Engineer: The target is a bacterial DUF4411 family protein, or possibly one domain of it: MLYLIDANSIIDAKDLYYVIDRVPEFWEWLVHHGQAGRLKIPAENFEEISPGPDKKDPFYIWRKDAATAESLVLSEDADTTLVQHVLDRGYAKNLTDDELIIIGKDPFLIAYALSGKERVVVTSEKSKPKAQRKNRKIPDVCNDLGVRWITPFQLNIELDFKTNWKK

The starting binder is a nanobody: QVQLQESGGGLVQAGGSLRLSCAASGSTVSTNSMGWYRQAPGKQRELVAAIYKSGSTFYANSVKGRFTISRDNAANTVYLQMNSLKPEDTAVYYCNVNTSSDDYGSTQYWGQGTQVTVSS

Predicted structure:
Amino acid sequence: MLYLIDANSIIDAKDLYYVIDRVPEFWEWLVHHGQAGRLKIPAENFEEISPGPDKKDPFYIWRKDAATAESLVLSEDADTTLVQHVLDRGYAKNLTDDELIIIGKDPFLIAYALSGKERVVVTSEKSKPKAQRKNRKIPDVCNDLGVRWITPFQLNIELDFKTNWKK
Amino acid sequence: QVQLQESGGGLVQAGGSLRLSCAASGSTVSTNSMGWYRQAPGKQRELVAAIYKSGSTFYANSVKGRFTISRDNAANTVYLQMNSLKPEDTAVYYCNVNTSSDDYGSTQYWGQGTQVTVSS
């Protein structure tokens, strides 16, 4: 089982749920599961996670640490046939350049999940089944393409995150 | 809960044909996307073909033009017609289904697999 995490789930963890000064255990837990090969962030999605401007910020230090990228970044090349398939079938045919900018790197995440064994998309996006084209949400695209998806909160349950997880 | 049962595998000479079946219970094939994956010894499982709720399909480049996925909603069964088989098509073939879910995520089910062996 390989869990593939979208950028917004990490950004929300950083900004809202597990601010690194208050819950450093979450960030250690991510790296631990990354080292074990259970948890990865595709390179395209990892690029979307800004370290921020302050080099003294503990999140900046974590994000720029070579061990973080080595543990968590998925070391695969995208299957461009699958990426195009996700765009065409999951979103729409003939997407404009502006639409592709809005969609961002979500099609890569979903294509990586399609390309390997028992891969799961982790996303905080909420389903909007009536949304079309660029406005389609990751859960709805995954459902349409037969990709398993879970929330970051379900991820914590499946990989047993606790603030004392090392004990 | 969903159960998937594959059948129709076997030994065939190169250039031959087989039809795989995936019978579903506990979910309907018309309301879910379903796919065929294959796994050769020592290799990762790869997506071969999929059929979506709308009836549209996907094929991997290695099988396009040779394999056809279809479904029979009355029989609750998905098929993979495999023509012009090659030794490199030798694998265990698995069907899967991804069901709609709650606010926490979706659930995916797999069959036990059926062996296809293509001799040269």
């Amino acid at each position: 089982m390989l869990y593939l995490i979208d950028a917004n789930s990490i950004i929300d963890a950083k900004d809202l749920y597990y601010v690194i000064d208050r819950v450093p255990e979450f960030w250690e837990w991510l790296v631990h599961h990354g080292q074990a090969g259970r948890l990865k962030i595709p390179a395209e999605n990892f690029e979307e996670i800004s370290p921020g401007p302050d080099k003294k910020d503990p999140f900046y230090i974590w994000r720029k640490d070579a061990a973080t990228a080595e543990s968590l970044v998925l070391s695969e090349d995208a299957d461009t046939t699958l990426v195009q398939h996700v765009l065409d079938r999951g979103y729409a045919k003939n997407l404009t350049d502006d639409e592709l900018i809005i969609i961002g790197k979500d099609p890569f995440l979903i294509a990586y999940a399609l390309s390997g064994k028992e891969r799961v998309v982790v996303t905080s996006e909420k389903s909007k089944p009536k949304a079309q084209r660029k406005n389609r949400k990751i859960p709805d695209v995954c459902n349409d393409l037969g990709v398993r998806w879970i929330t970051p909160f379900q991820l914590n349950i499946e990989l047993d995150f606790k603030t004392n997880w090392k004990k | 809960q969903v159960q998937l049962q594959e059948s129709g595998g076997g030994l065939v000479q190169a250039g031959g044909s087989l039809r795989l079946s995936c019978a579903a219970s506990g979910s309907t094939v018309s309301t879910n996307s379903m796919g065929w994956y294959r796994q050769a010894p020592g290799k990762q499982r790869e997506l071969v073909a999929a059929i979506y709720k709308s009836g549209s399909t996907f094929y991997a480049n290695s099988v396009k033009g040779r394999f056809t996925i279809s479904r029979d909603n009355a029989a609750n069964t998905v098929y993979l017609q495999m023509n012009s088989l090659k030794p490199e098509d030798t694998a265990v073939y698995y069907c899967n289904v991804n069901t709609s879910s709650d606010d926490y995520g979706s659930t995916q089910y797999w069959g036990q697999g059926t062996q296809v062996t293509v001799s040269s």

Where does it sit?

Analyst: With each chain numbered sequentially, CDR2 meets a target helix bearing L82, H85 and R89. CDR3 runs along the target loop from G146 to T151, largely bonding to its backbone, and the framework touches target K117. All structures and binding effects here are computed, not measured.

Engineer: What happens with S56Y in CDR2 and S101I in CDR3?

Analyst: That mutant is a poorer predicted binder. Y56 keeps serine's hydrogen bond to target R89 and adds packing. Binder S101 only grazes target W149, whereas I101 rests against target N143. These added contacts don't explain the decline, so the starting design remains the parent.

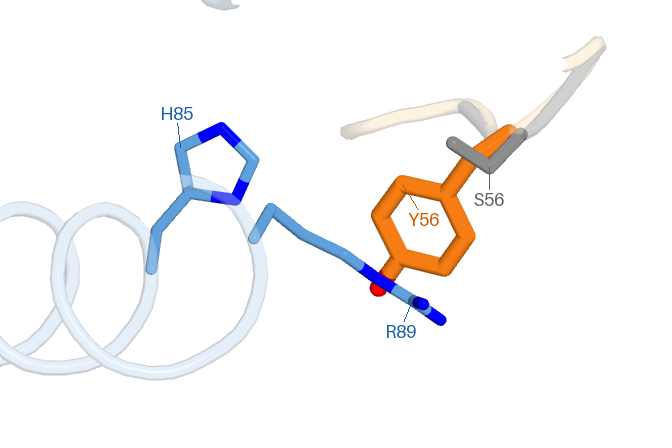
S56Y near target H85 and R89, with the old side chain gray, the new one orange and target residues blue. These views use one predicted model apiece and draw its polar contacts as dashes; a bond that most other predictions lack is treated as absent in the text.

Engineer: And N98V with G105S, both in CDR3?

Analyst: The pair is predicted to impair binding severely, leaving no reliable pose. In the parent, N98 lies against target G146, and G105 brushes target W149 and I150. Losing the amide or glycine's flexibility could matter, but the two effects can't be separated.

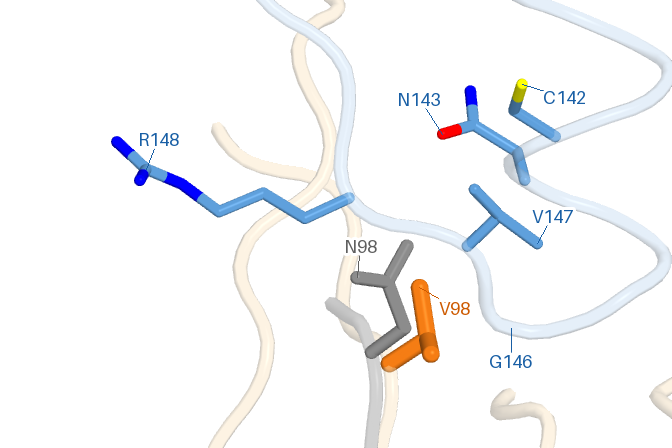
N98V laid onto the parent's pose, near target N143, G146 and V147.

Engineer: What about N98H alone?

Analyst: It is much less likely to bind, by the model. Asparagine's contact with target G146 gives way to an uncertain placement of the whole nanobody. This parent apparently fails to accommodate the change, though the contacts don't show why.

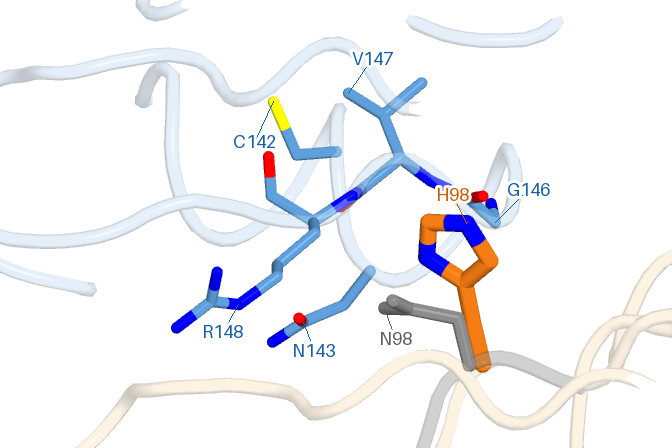
N98H laid onto the parent's pose, beside target G146, V147 and R148.

Engineer: How do S106M and Q108Y fare in CDR3?

Analyst: They are predicted to be very harmful, and no dependable complex emerges. The parent's S106 hydrogen-bonds to target R148 and W149, while Q108 bonds to the backbone of target G146 and leans on target R148. Methionine lacks serine's hydroxyl and tyrosine is bulkier than glutamine, so either might disrupt that network.

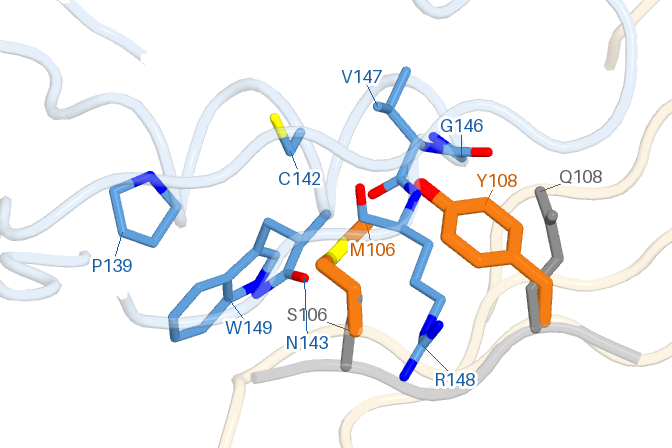
S106M and Q108Y laid onto the parent's pose, near target G146, R148 and W149.

Engineer: What does S56D do?

Analyst: It is predicted to be harmless, with no clear benefit. Serine's hydrogen bond to target R89 becomes a salt bridge with some packing, a natural match for arginine's positive charge. However, binder Q108 loses its bond to target G146, which may offset the gain. The parent stays.

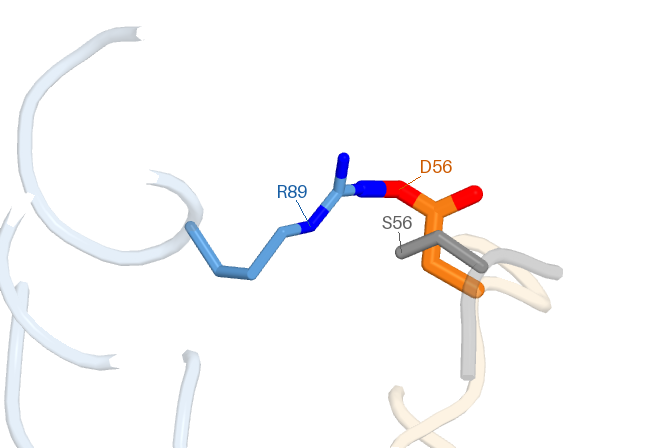
S56D beside target R89.

Engineer: And Y104L with G105Y in CDR3?

Analyst: This is a far poorer predicted binder, with no convincing pose. The parent's Y104 pairs backbone to backbone with target T151. Leucine could in principle do that too, so the trouble may be the lost aromatic ring or a large residue replacing G105 beside target W149 and I150.

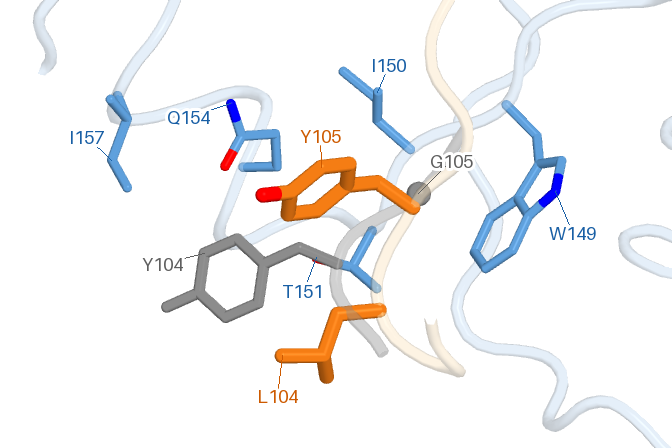
Y104L and G105Y near target W149, I150 and T151.

Engineer: Suppose N98H comes with S106L?

Analyst: Together they are predicted to impair binding greatly, and the pose is again uncertain. N98's contact with target G146 is altered, and leucine lacks the hydroxyl that S106 offers the backbone of target W149. Since N98H alone already hurts this parent, leucine's share is unknown.

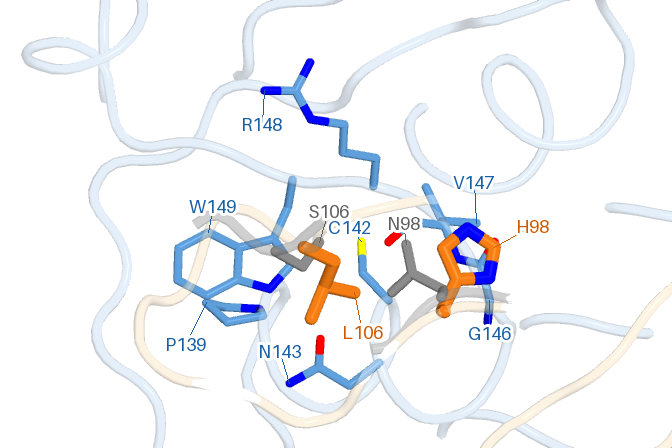
N98H and S106L laid onto the parent's pose, near target G146, R148 and W149.

Engineer: What about S56R and S101P?

Analyst: By the model, that mutant is far less likely to bind and finds no settled position. Arginine puts a positive charge where serine bonds to target R89, inviting repulsion. Proline, replacing a serine that skims target W149, could also distort CDR3. Either may be responsible.

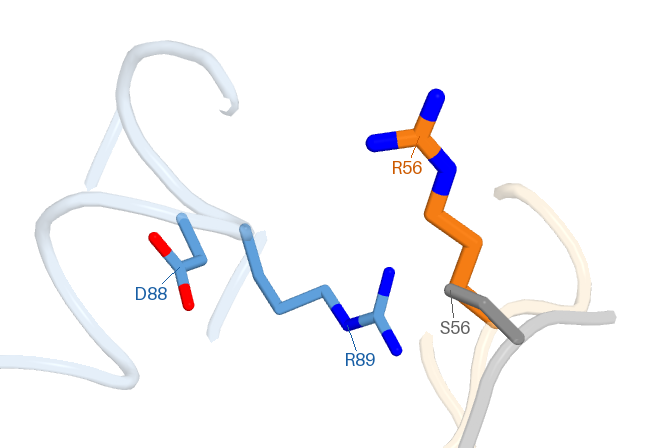
S56R near target D88 and R89.

Engineer: In CDR1, what does S33N do?

Analyst: Predicted binding is essentially unchanged. Serine only brushes target N143, D144 and G146, while the longer asparagine hydrogen-bonds to the backbones of the first two. Those bonds bring no clear advantage here, so we keep the starting design.

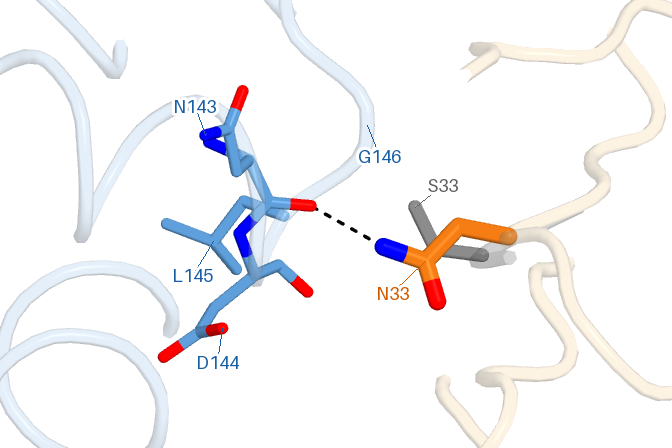
S33N beside target N143, D144 and G146.

Engineer: And D103Q in CDR3?

Analyst: It is predicted to improve binding and becomes the new parent. Both aspartate and glutamine make only glancing contact with target W149 and T151, so the contacts don't explain the gain. Removing a negative charge might help the loop's shape or its electrostatic fit.

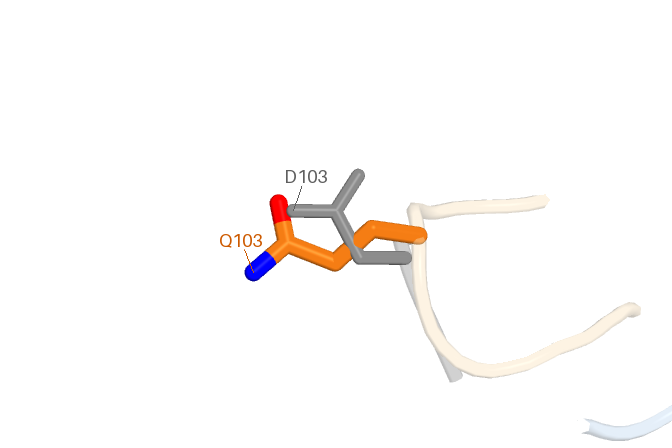
D103Q, with no target residue close enough to be drawn.

Engineer: On that parent, what about Y52R in CDR2?

Analyst: It is predicted to be highly harmful, with no trustworthy pose. Tyrosine hydrogen-bonds to target H85 and packs against both it and target L145. Arginine probably fits that surface less well than a ring, and brings positive charge near target R89.

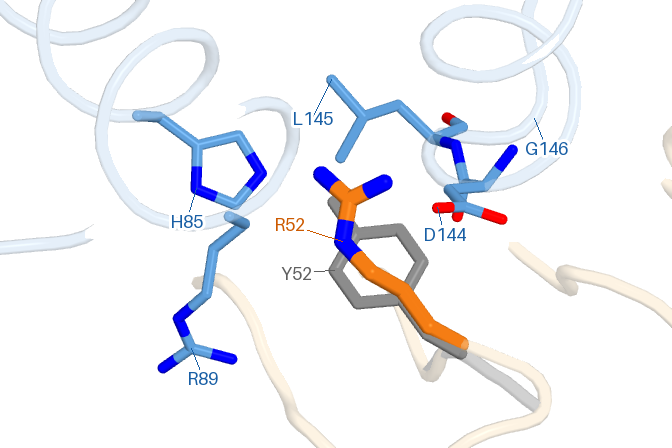
Y52R laid onto the parent's pose, near target H85, R89 and L145.

Engineer: How do S33N and N98H behave together?

Analyst: The mutant is a better predicted binder and takes over as parent. In the D103Q design, S33 bonds to the backbone of target D144; N33 reaches that of target N143 too. N98 touches and bonds to target G146, whereas H98 packs across target N143, G146 and V147 and bonds to V147's backbone. Binder Y52 also gains packing on target R89.

Engineer: How does that square with N98H alone?

Analyst: Context evidently matters. N33 and H98 meet the same target stretch and may support each other, but Q103 is also present now, so we can't say which change makes histidine acceptable.

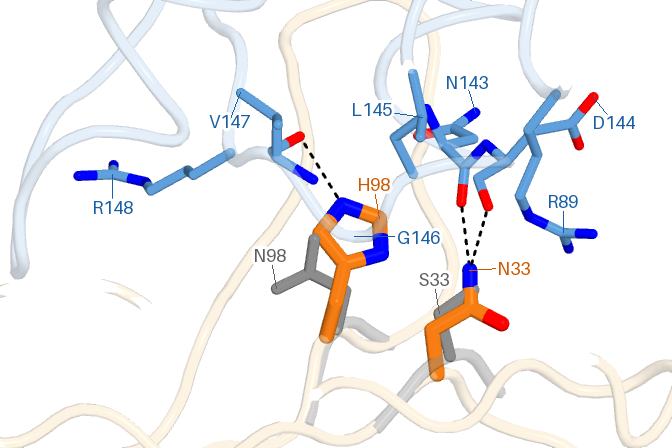
S33N and N98H near target N143, D144, G146 and V147.

Engineer: What about T31S in CDR1 with S56D?

Analyst: The pair is predicted to be helpful, and both mutations carry forward. Neither threonine nor serine at binder position 31 holds a lasting target contact, while D56 again turns a hydrogen bond to target R89 into a salt bridge. That is a plausible source of the gain, but S56D alone was neutral earlier, and T31S could act indirectly.

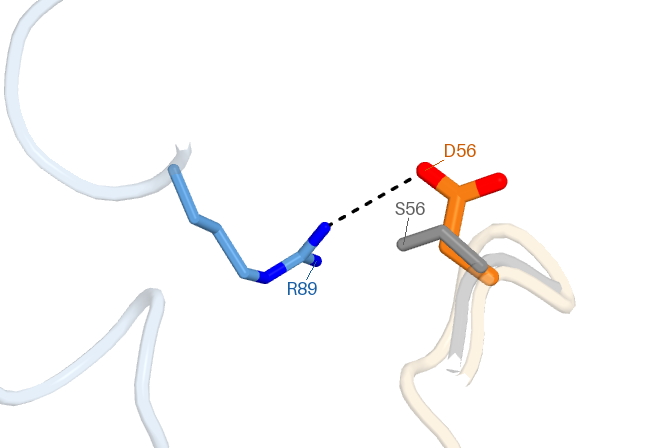
S56D next to target R89.

Engineer: And H98R with S101G?

Analyst: That combination is a much poorer predicted binder and cannot be placed reliably. It removes the histidine ring lying across target N143, G146 and V147. It also strips the side chain from S101, which in this parent bonds to target N143 and packs against target W149. Either loss could unseat CDR3.

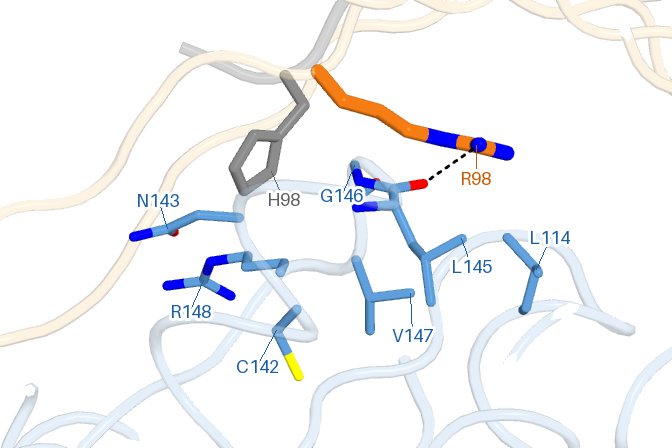
H98R near target N143, G146 and V147.

Engineer: What does G105D do by itself?

Analyst: It is predicted to impair binding sharply, leaving the pose unresolved. Glycine scarcely touches target W149 and I150, yet it sits between binder Y104 and S106, which both pair with the target backbone. The loop probably needs its small size or flexibility, consistent with the serine and tyrosine mutants there.

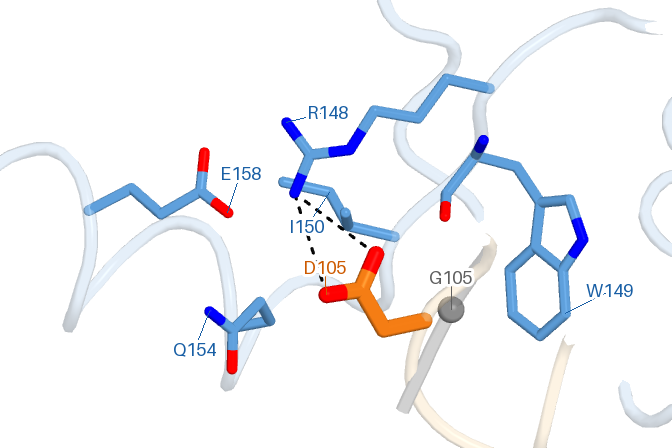
G105D near target W149, I150 and Q154.

Engineer: And Y104T with S106Q?

Analyst: The model makes this mutant much less likely to bind, with no credible pose. It changes both residues that pair with the backbones of target T151 and W149. Threonine drops the ring, and glutamine may be too long to reproduce serine's side-chain bond to target W149, but neither effect is isolated.

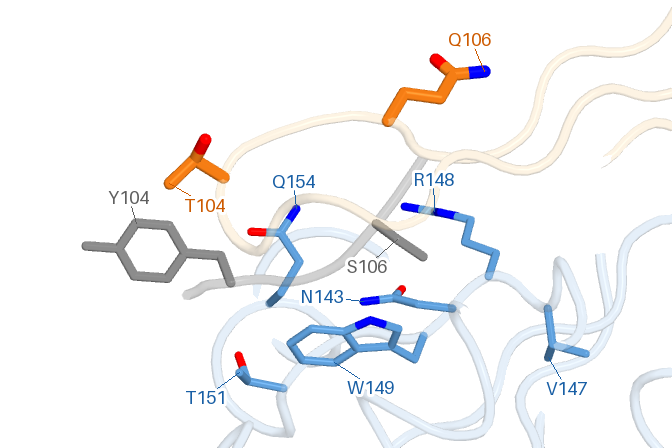
Y104T and S106Q laid onto the parent's pose, near target R148, W149 and T151.

Engineer: Which design comes out best overall?

Analyst: The one carrying T31S, S33N, S56D, N98H and D103Q. It is a far better predicted binder than the start, with a confidently modelled interface: QVQLQESGGGLVQAGGSLRLSCAASGSTVSSNNMGWYRQAPGKQRELVAAIYKSGDTFYANSVKGRFTISRDNAANTVYLQMNSLKPEDTAVYYCNVHTSSDQYGSTQYWGQGTQVTVSS

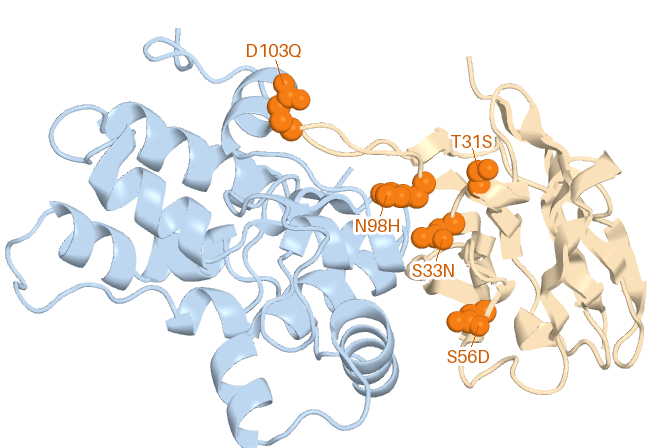
The whole final complex, with the target pale blue, the binder pale orange and side chains that differ from the start as orange spheres.

Engineer: So what does this target want from a binder?

Analyst: The predictions favor a CDR3 that pairs with the target's exposed loop backbone through Y104, S106 and Q108, with glycine at 105, a small polar S101 and neutral glutamine at 103. Binder N33 and H98 supply more backbone bonds around target N143 to V147, though histidine is favored only alongside N33 and Q103.

At the target helix, they favor the binder's aromatic Y52 and F58 against H85, and aspartate at binder position 56 facing R89. Framework Y37, R45, Y94 and W110 cover the patch around target K117, although none is varied here.

Avoid arginine at binder position 52 and aspartate at 105. Be wary of arginine at 56 or 98 and of replacing Y104, S106 or Q108, though that evidence comes from paired mutations. Extra contacts alone don't guarantee better predicted binding.